A loop phenylalanine is the only aromatic residue at the site examined here, on the Bacteriophage T5 Orf172 DNA-binding domain-containing protein from Trichomonas vaginalis. All structures and outcomes below are computed, and none rests on a measurement.

The target sequence is: MISVAFHGTRAYLIDKSLIPIVLLWLDPVVGYNFITYGSFDTERCSEGLLYIVQKPKDFNTKRYKIGRTYNITQRYDSTVNRVKVVFVNNMRAAETELLEVFEKMYGAPTKGKETFEVDEIDKAIKLFDEVAEKYM

The starting binder, a 118-residue nanobody, is: QVQLVESGGGLVQAGGSLRLSCAASGSTISGYTMGWYRQAPGKQRDFLAVIDSDGGTDYADSVKGRFTISRDNAKNTAYLQMNSLKVEDTAVYYCAAFKLGYTGIMYWGQGTQVTVSS

This is the structural model for those sequences.
């Protein structure tokens, strides 16, 4: 039994097997994420946006960037072409699958950028939609 | 259809300035993102700057602080103010208009030559 303080509030720790239940009482998102995915990483269960974008430096090229965000306008300014943006229920898992699928189809992305050389953007959008649908 | 005509290019000494203009016709630019690109002989076309319909801008690192993009929707014209010009800025400069979205429809001008002498 361990006692901890939360903003001046004292709490008692309980057996490890009950930690997920206590977390559900204190923060249902954290508790749900731990029970469902085995992780306290709330990004895995967070609702958010999955995207294909193209930055101005890459206009008129085959280079496209994919990723996830909970706020596309904060992540990318208005000069970025938002080729496809969809809402998903589990954006980190969705992004992980999307990156794997795109890497298989288009090869390894540009290091650190999640940027792919895409021959036909219409096909990439269909592939994107197939992955995203699993997480809607 | 948007037609774009660049002007204001020419010969300038290093350290000098030029202002390029991109006059649009056939449609208003108010709904378009306008951009400037350049291509030196034997090189690929390089991004320089864009300005969106709301006035948001982005610049390539190589020209940031030296070049300024602007637009005047009433005159249906975009501009590139180029200061502190270097010999390596010598290129053909292209104006572009983008309708952002799924298709990425874009129009290009024919280009204007800028030559920077030492």
């Amino acid at each position: 039994m361990i006692s901890v303080a939360f903003h001046g509030t004292r709490a008692y720790l309980i057996d490890k097997s009950l930690i997920p239940i206590v977390l559900l009482w204190l923060d249902p998102v954290v508790g749900y994420n731990f029970i469902t995915y085995g992780s306290f990483d709330t990004e895995r269960c967070s609702e958010g946006l999955l995207y294909i974008v193209q930055k101005p430096k890459d206009f008129n090229t085959k280079r496209y960037k994919i990723g996830r965000t909970y706020n596309i306008t904060q992540r990318y300014d208005s000069t970025v072409n938002r080729v496809k943006v969809v809402f998903v229920n589990n954006m980190r898992a969705a992004e992980t699958e999307l990156l794997e699928v795109f890497e298989k189809m288009y090869g390894a992305p540009t290091k650190g950028k999640e940027t792919f050389e895409v021959d036909e953007i219409d096909k990439a959008i269909k592939l994107f939609d197939e992955v995203a649908e699993k997480y809607m | 259809q948007v037609q774009l005509v660049e002007s204001g290019g020419g010969l300038v000494q290093a350290g000098g300035s030029l202002r390029l203009s991109c006059a649009a016709s056939g449609s208003t630019i108010s709904g378009y993102t306008m951009g400037w690109y350049r291509q030196a002989p034997g090189k690929q076309r390089d991004f320089l700057a864009v300005i969106d319909s709301d006035g948001g801008t982005d610049y390539a690192d190589s020209v940031k602080g030296r070049f300024t993009i602007s637009r005047d929707n009433a005159k249906n014209t975009a501009y590139l103010q180029m200061n502190s010009l270097k010999v390596e800025d010598t290129a053909v400069y292209y104006c572009a208009a983008f309708k952002l979205g799924y298709t990425g429809i874009m129009y290009w001008g024919q280009g204007t030559q800028v030559t920077v002498s030492s």

Numbering is sequential along each chain rather than by an antibody scheme, and residues belong to the binder unless assigned to the target. At the start, CDR3 lies against target Phe59, Asn60 and Asn81, and CDR2 against target Pro56, Ser78 and Thr79. The framework meets target Pro56, Lys57 and Asn60. Each set of swaps is made on the best design so far, called the working design.

## Design 1

Introduced into the starting nanobody, F98S/L100D/G101F is predicted to impair binding severely. The variant cannot be placed reliably on the target, so its contacts are unknown. Phe98 and Leu100 originally rest on target Phe59, and making both polar plausibly removes that ring's nonpolar cover. The starting sequence remains the working design.

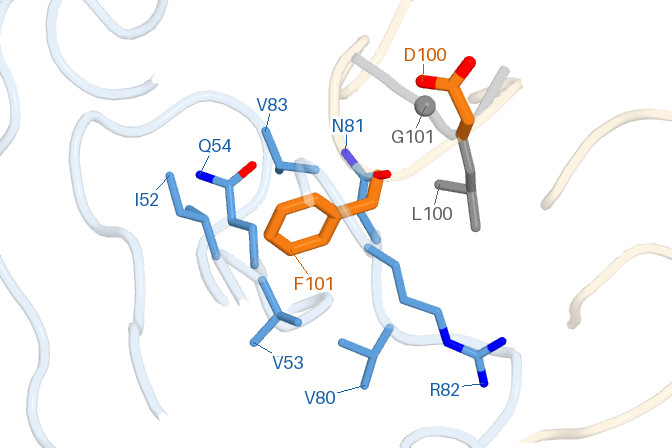
G101F and L100D are overlaid on the earlier pose near target Gln54, Asn81 and Val83, with old side chains gray, new ones orange and target residues blue. Dashes in these pictures mark polar contacts in a single prediction; the description keeps to bonds found in a majority of the models.

## Design 2

The D52N/G104L variant is expected to bind much more strongly than the working design. In CDR3, Gly104 has no stable contact, whereas Leu104 reaches target Phe59, probably burying more of the ring. In CDR2, Asn52 keeps the hydrogen bond to target Ser78 but sheds the aspartate's charge and its packing against target Ser78 and Thr79. Either swap could supply the gain, and both are carried forward.

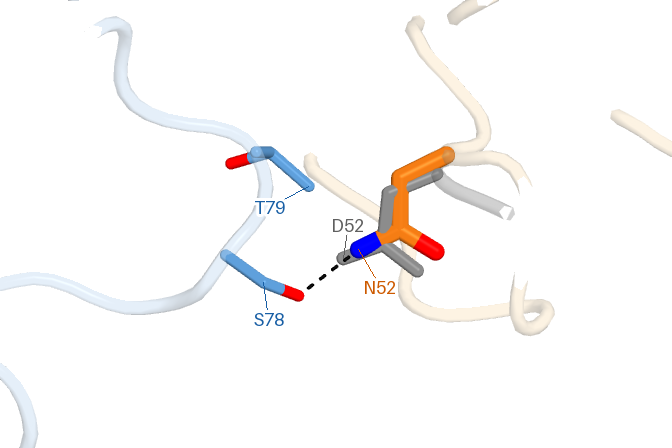
D52N is shown beside target Ser78 and Thr79.

## Design 3

According to the model, L100F/G101R/M106L likely diminishes binding sharply. No dependable binding geometry emerges. In the working design, the Gly101 backbone hydrogen-bonds to target Asn81, and a long, charged arginine may fit poorly there, although the other swaps could also be responsible. All three are dropped.

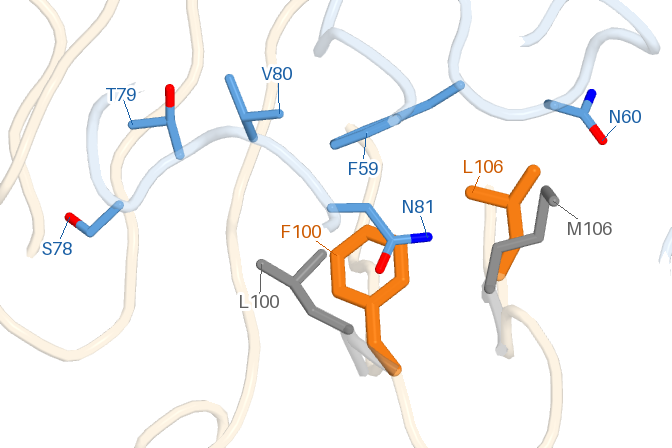
L100F and M106L are shown with target Phe59, Asn60 and Asn81.

## Design 4

Relative to the working design, N52H/L100R/L104P greatly weakens the predicted association and is discarded. The modelled complex is too uncertain to interpret. Both leucines that cover target Phe59 are gone, one exchanged for a charge and the other for a backbone-restricting proline, which may undo the nonpolar patch.

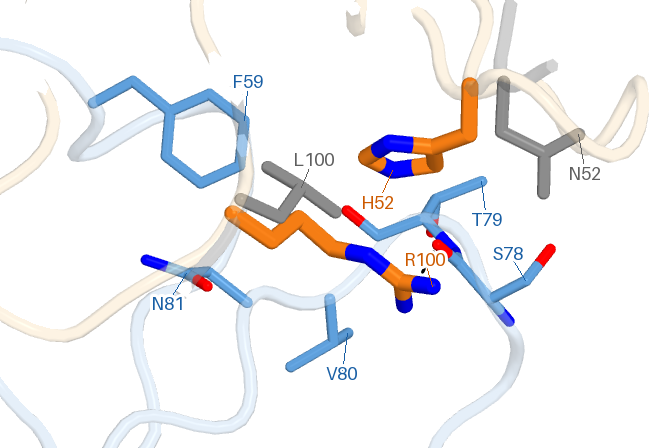
L100R and N52H appear with target Phe59, Ser78 and Asn81.

## Design 5

Swapped into the working design, G56P/Y102F/L104S is expected to impair binding heavily. Pro56 of the binder stays at the margin, and Phe102 keeps the tyrosine's contact with target Ile125. Ser104 gives up target Phe59 and hydrogen-bonds to target Asn81, while Asn52 gains a bond to the backbone of target Ser78. The added polar contacts may be poor compensation for lost leucine packing. The working design stands.

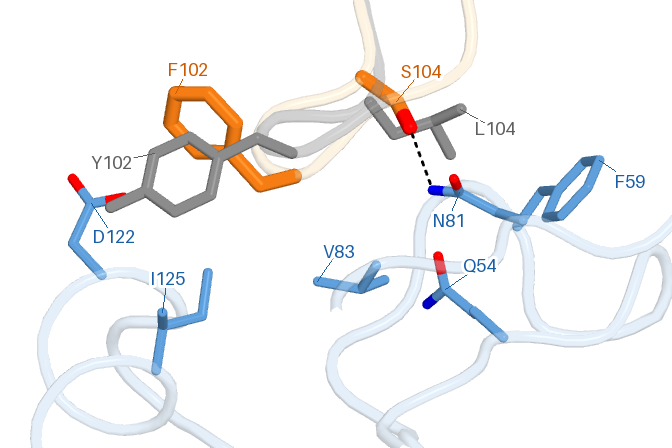
Y102F and L104S are shown with target Phe59, Asn81 and Ile125.

## Design 6

The N52D/L100P variant is predicted to bind far more weakly than the working design and is set aside. Asp52 still hydrogen-bonds to target Ser78 and adds contact with target Thr79. Pro100, however, loses target Phe59 and only grazes target Asn81. Lost packing, a constrained CDR3 or the restored charge could each contribute.

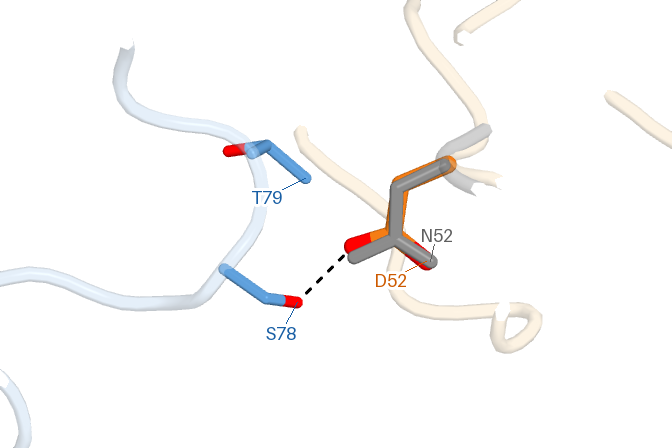
N52D is drawn next to target Ser78 and Thr79.

## Design 7

From what the model says, F98Y/L104F likely diminishes binding greatly. Both new rings meet target Phe59 as their predecessors do, and Asn52 gains contact with target Ser78, so the contacts do not explain the loss. Neither swap is kept.

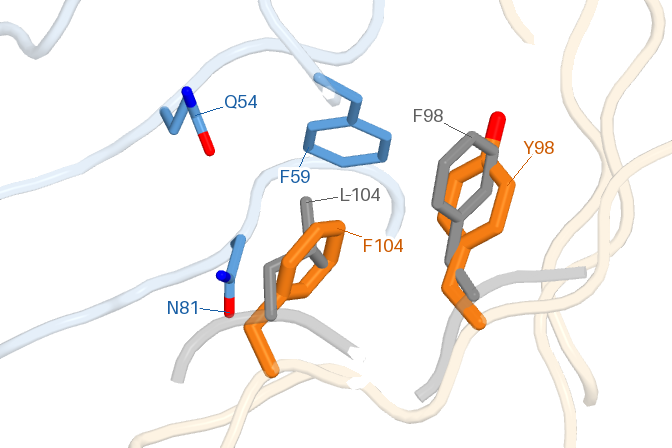
L104F and F98Y are shown with target Gln54, Phe59 and Asn81.

## Design 8

Compared with the working design, D54G/L100N weakens the modelled association. Gly54 loses a marginal contact with target Ser78. Asn100 stays against target Asn81 and hydrogen-bonds to the backbone of target Val80 and Arg82, but leaves target Phe59.

Elsewhere, Thr33, Asn52 and Phe98 gain contacts along target Ser78 and Thr79, while Asp58 parts from target Thr79 and Trp108 from target Asn60. The new hydrogen bonds apparently do not repay the lost packing, and the swaps are dropped.

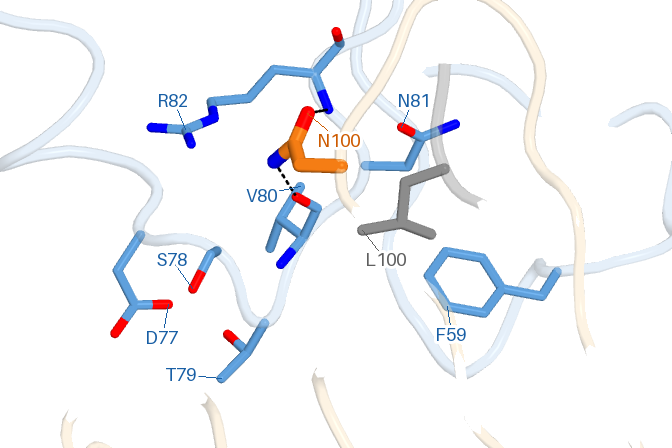
L100N is shown among target Phe59, Val80, Asn81 and Arg82.

## Design 9

Placed in the working design, D54W/G101A/L104F severely impairs computed binding and is not retained. Trp54 finds no lasting partner, and Phe104 touches target Phe59 and Asn81. Ala101 loses the backbone hydrogen bond to target Asn81. The loop may prefer glycine's conformational freedom, though that effect is not isolated.

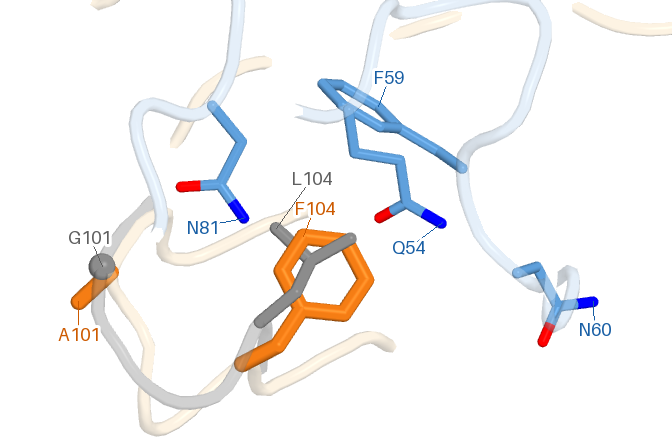
L104F and G101A appear with target Phe59 and Asn81.

## Design 10

The N52D/D54W/G101E variant is predicted to show much weaker binding than the working design. The hydrogen bonds to target Ser78 and Asn81 both survive, Trp54 again has no regular contact, and Tyr102 gains target Val83. These contacts offer no clear cause, but two added negative charges or the loss of glycine might be costly. The working design is unchanged.

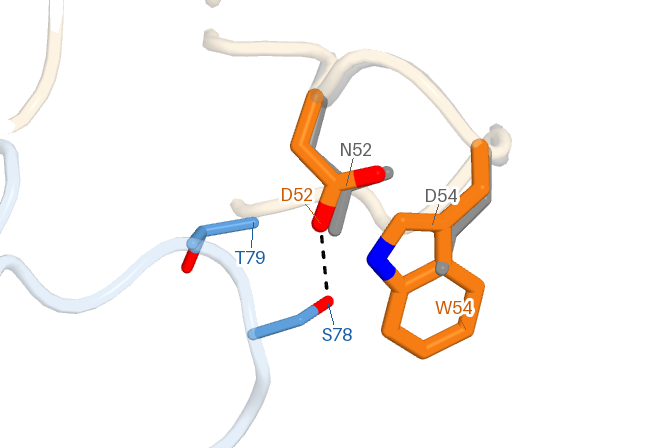
N52D and D54W are shown with target Ser78 and Thr79.

## Design 11

By the model's account, L100M/G101D/L104V likely diminishes binding by a wide margin, and it is rejected. Met100 reproduces the leucine's contacts, Asp101 keeps the backbone bond to target Asn81, and Val104 meets target Phe59 and Asn81. The contacts leave the loss unexplained, which suggests that reaching the same partners does not guarantee an equally good fit.

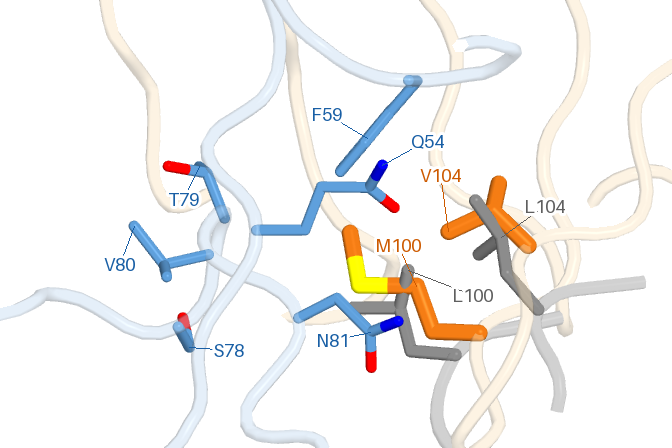
L100M and L104V are drawn with target Phe59, Thr79 and Asn81.

## Design 12

Relative to the working design, V50Y/D54N greatly weakens the expected association. The nanobody has no trustworthy placement. Val50 normally sits against target Pro56 and Thr79, where a much larger tyrosine may not fit, while Asp54 is peripheral. Both swaps are discarded.

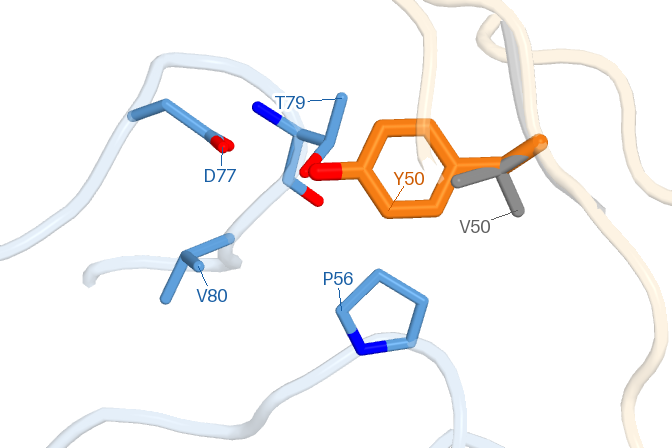
V50Y is overlaid on the earlier pose near target Pro56 and Thr79.

## Design 13

Swapped into the working design, N52D/F98Y is predicted to impair binding sharply. Asp52 keeps the bond to target Ser78, Tyr98 stays on target Phe59, and Met106 settles against that ring too, so no lost contact accounts for the result. A carboxylate or hydroxyl may be costly to withdraw from water here. Neither swap is adopted.

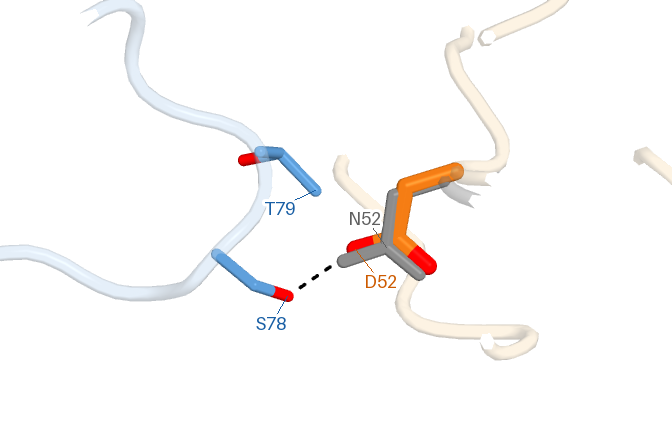
N52D is shown with target Ser78 and Thr79.

## Design 14

The T57N/D58L variant is expected to bind far more weakly than the working design and is dropped. Its position on the target is unresolved. In the working design, Asp58 lies against target Thr79 and Thr57 only brushes it, so the swaps may disturb how this stretch of CDR2 meets the target loop.

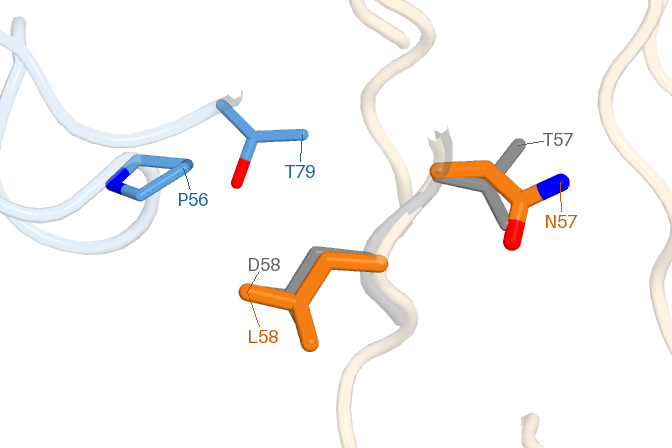
D58L and T57N are overlaid on the earlier pose beside target Pro56 and Thr79.

## Design 15

According to the model, D58G/L100I/L104V likely diminishes binding severely. With no reliable complex, any explanation is tentative. Glycine removes the side chain that meets target Thr79, and the β-branched isoleucine and valine may cover target Phe59 less well than the leucines. The working design stays.

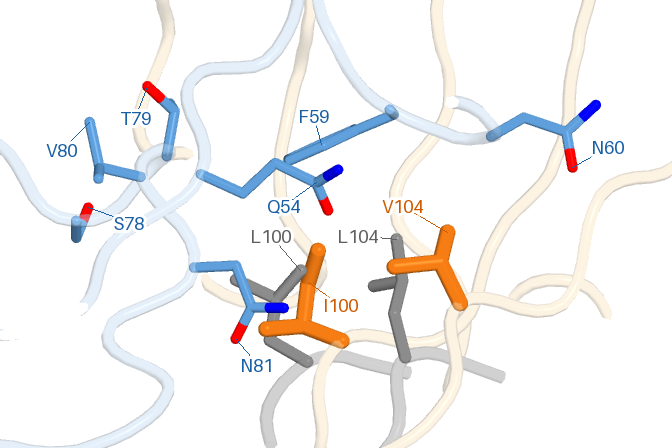
L100I and L104V appear with target Phe59, Thr79 and Asn81.

## Design 16

Against the working design, D54E/T57P/Y102F weakens the predicted association and is not kept. The CDR2 swaps lose faint contacts with target Ser78 and Thr79, and the ring at position 102 moves from target Ile125 to target Val83. Phe102 stays on target Ile125 in design 5, so the missing hydroxyl alone probably does not cause this shift.

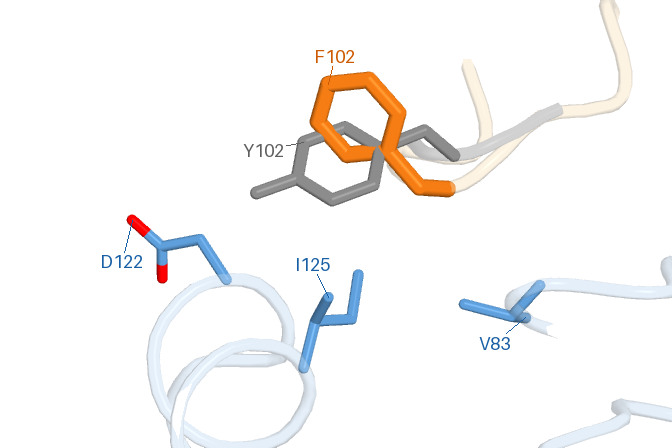
Y102F is shown with target Val83, Asp122 and Ile125.

## Design 17

Introduced into the working design, D58P/L100I/L104M heavily impairs modelled binding. The variant's contacts cannot be assigned with confidence. Proline may distort CDR2 beside target Thr79, while both leucines on target Phe59 give way to differently shaped side chains. None of the swaps is carried forward.

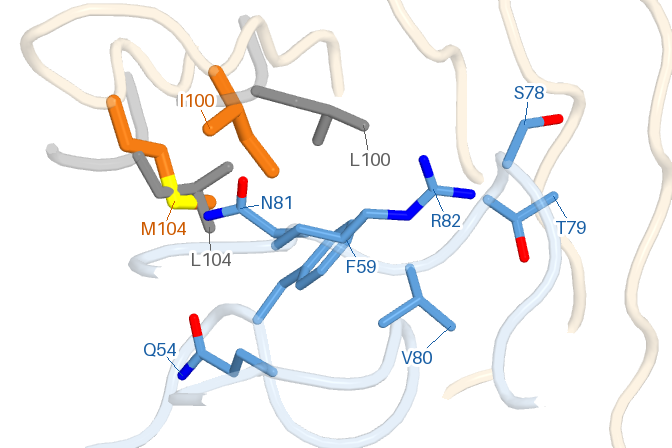
L104M and L100I are overlaid on the earlier pose near target Phe59 and Asn81.

## Design 18

The T28S/L100F/M106S variant is predicted to bind more strongly than the working design. Phe100 keeps target Phe59 and Asn81 and extends to target Thr79 and Val80. Ser106 replaces a glancing methionine contact with a hydrogen bond to target Asn60. Tyr102 also gains target Val83, and Leu104 gains target Asn81. Position 28, in CDR1, has no stable contact before or after.

The broader ring and the new hydrogen bond are plausible contributors, but neither is isolated. Since design 3 also contains L100F, its loss probably involves G101R or M106L. T28S, L100F and M106S are all carried forward.

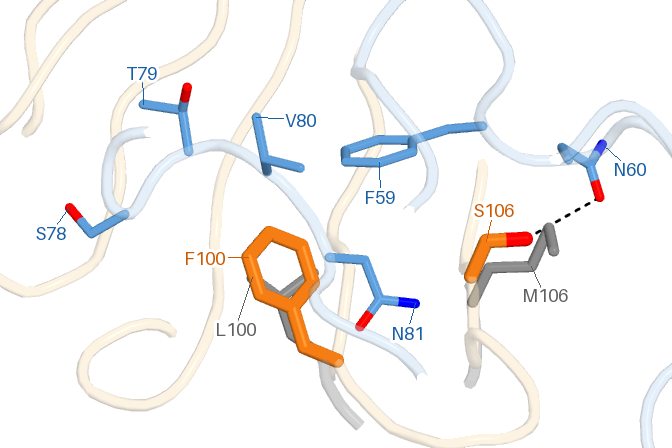
L100F and M106S are shown with target Phe59, Asn60, Thr79, Val80 and Asn81.

## The resulting nanobody

The best design overall is design 18, which carries T28S/D52N/L100F/G104L/M106S. It has a confidently modelled interface and is predicted to bind far better than the start.

Its sequence is: QVQLVESGGGLVQAGGSLRLSCAASGSSISGYTMGWYRQAPGKQRDFLAVINSDGGTDYADSVKGRFTISRDNAKNTAYLQMNSLKVEDTAVYYCAAFKFGYTLISYWGQGTQVTVSS

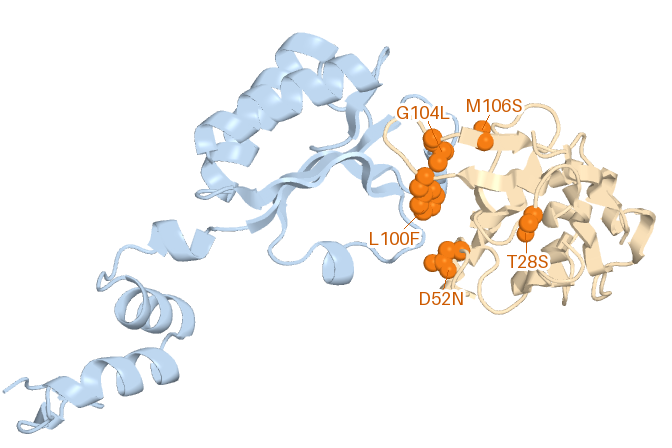
The whole final complex shows the target in pale blue and the binder in pale orange, with side chains that differ from the start as orange spheres.

## What the target favors

The predictions favor nonpolar cover for target Phe59, supplied by Phe98, Phe100 and Leu104. Shape appears to matter, since every design that replaces Phe98 or Leu104 fares far worse, even with similar side chains. Around this patch, they favor small or medium neutral hydrogen-bond partners: Asn52 for target Ser78, Ser106 for target Asn60 and the Gly101 backbone for target Asn81.

The rest of the modelled interface uses a compact Val50 against target Pro56 and Thr79, Asp58 on target Thr79, and an aromatic Tyr102 on target Val83 and Ile125. The framework aromatics are never varied: Tyr37 hydrogen-bonds to the backbone of target Pro56, Phe47 covers target Pro56 and Lys57, and Trp108 meets target Asn60.

The predictions disfavor polar, charged or proline residues at binder positions 100 and 104, any tested replacement of Gly101 or Asp58, tyrosine at 50 and a return to aspartate at 52. Because swaps are always made in groups, each of these preferences is an inference.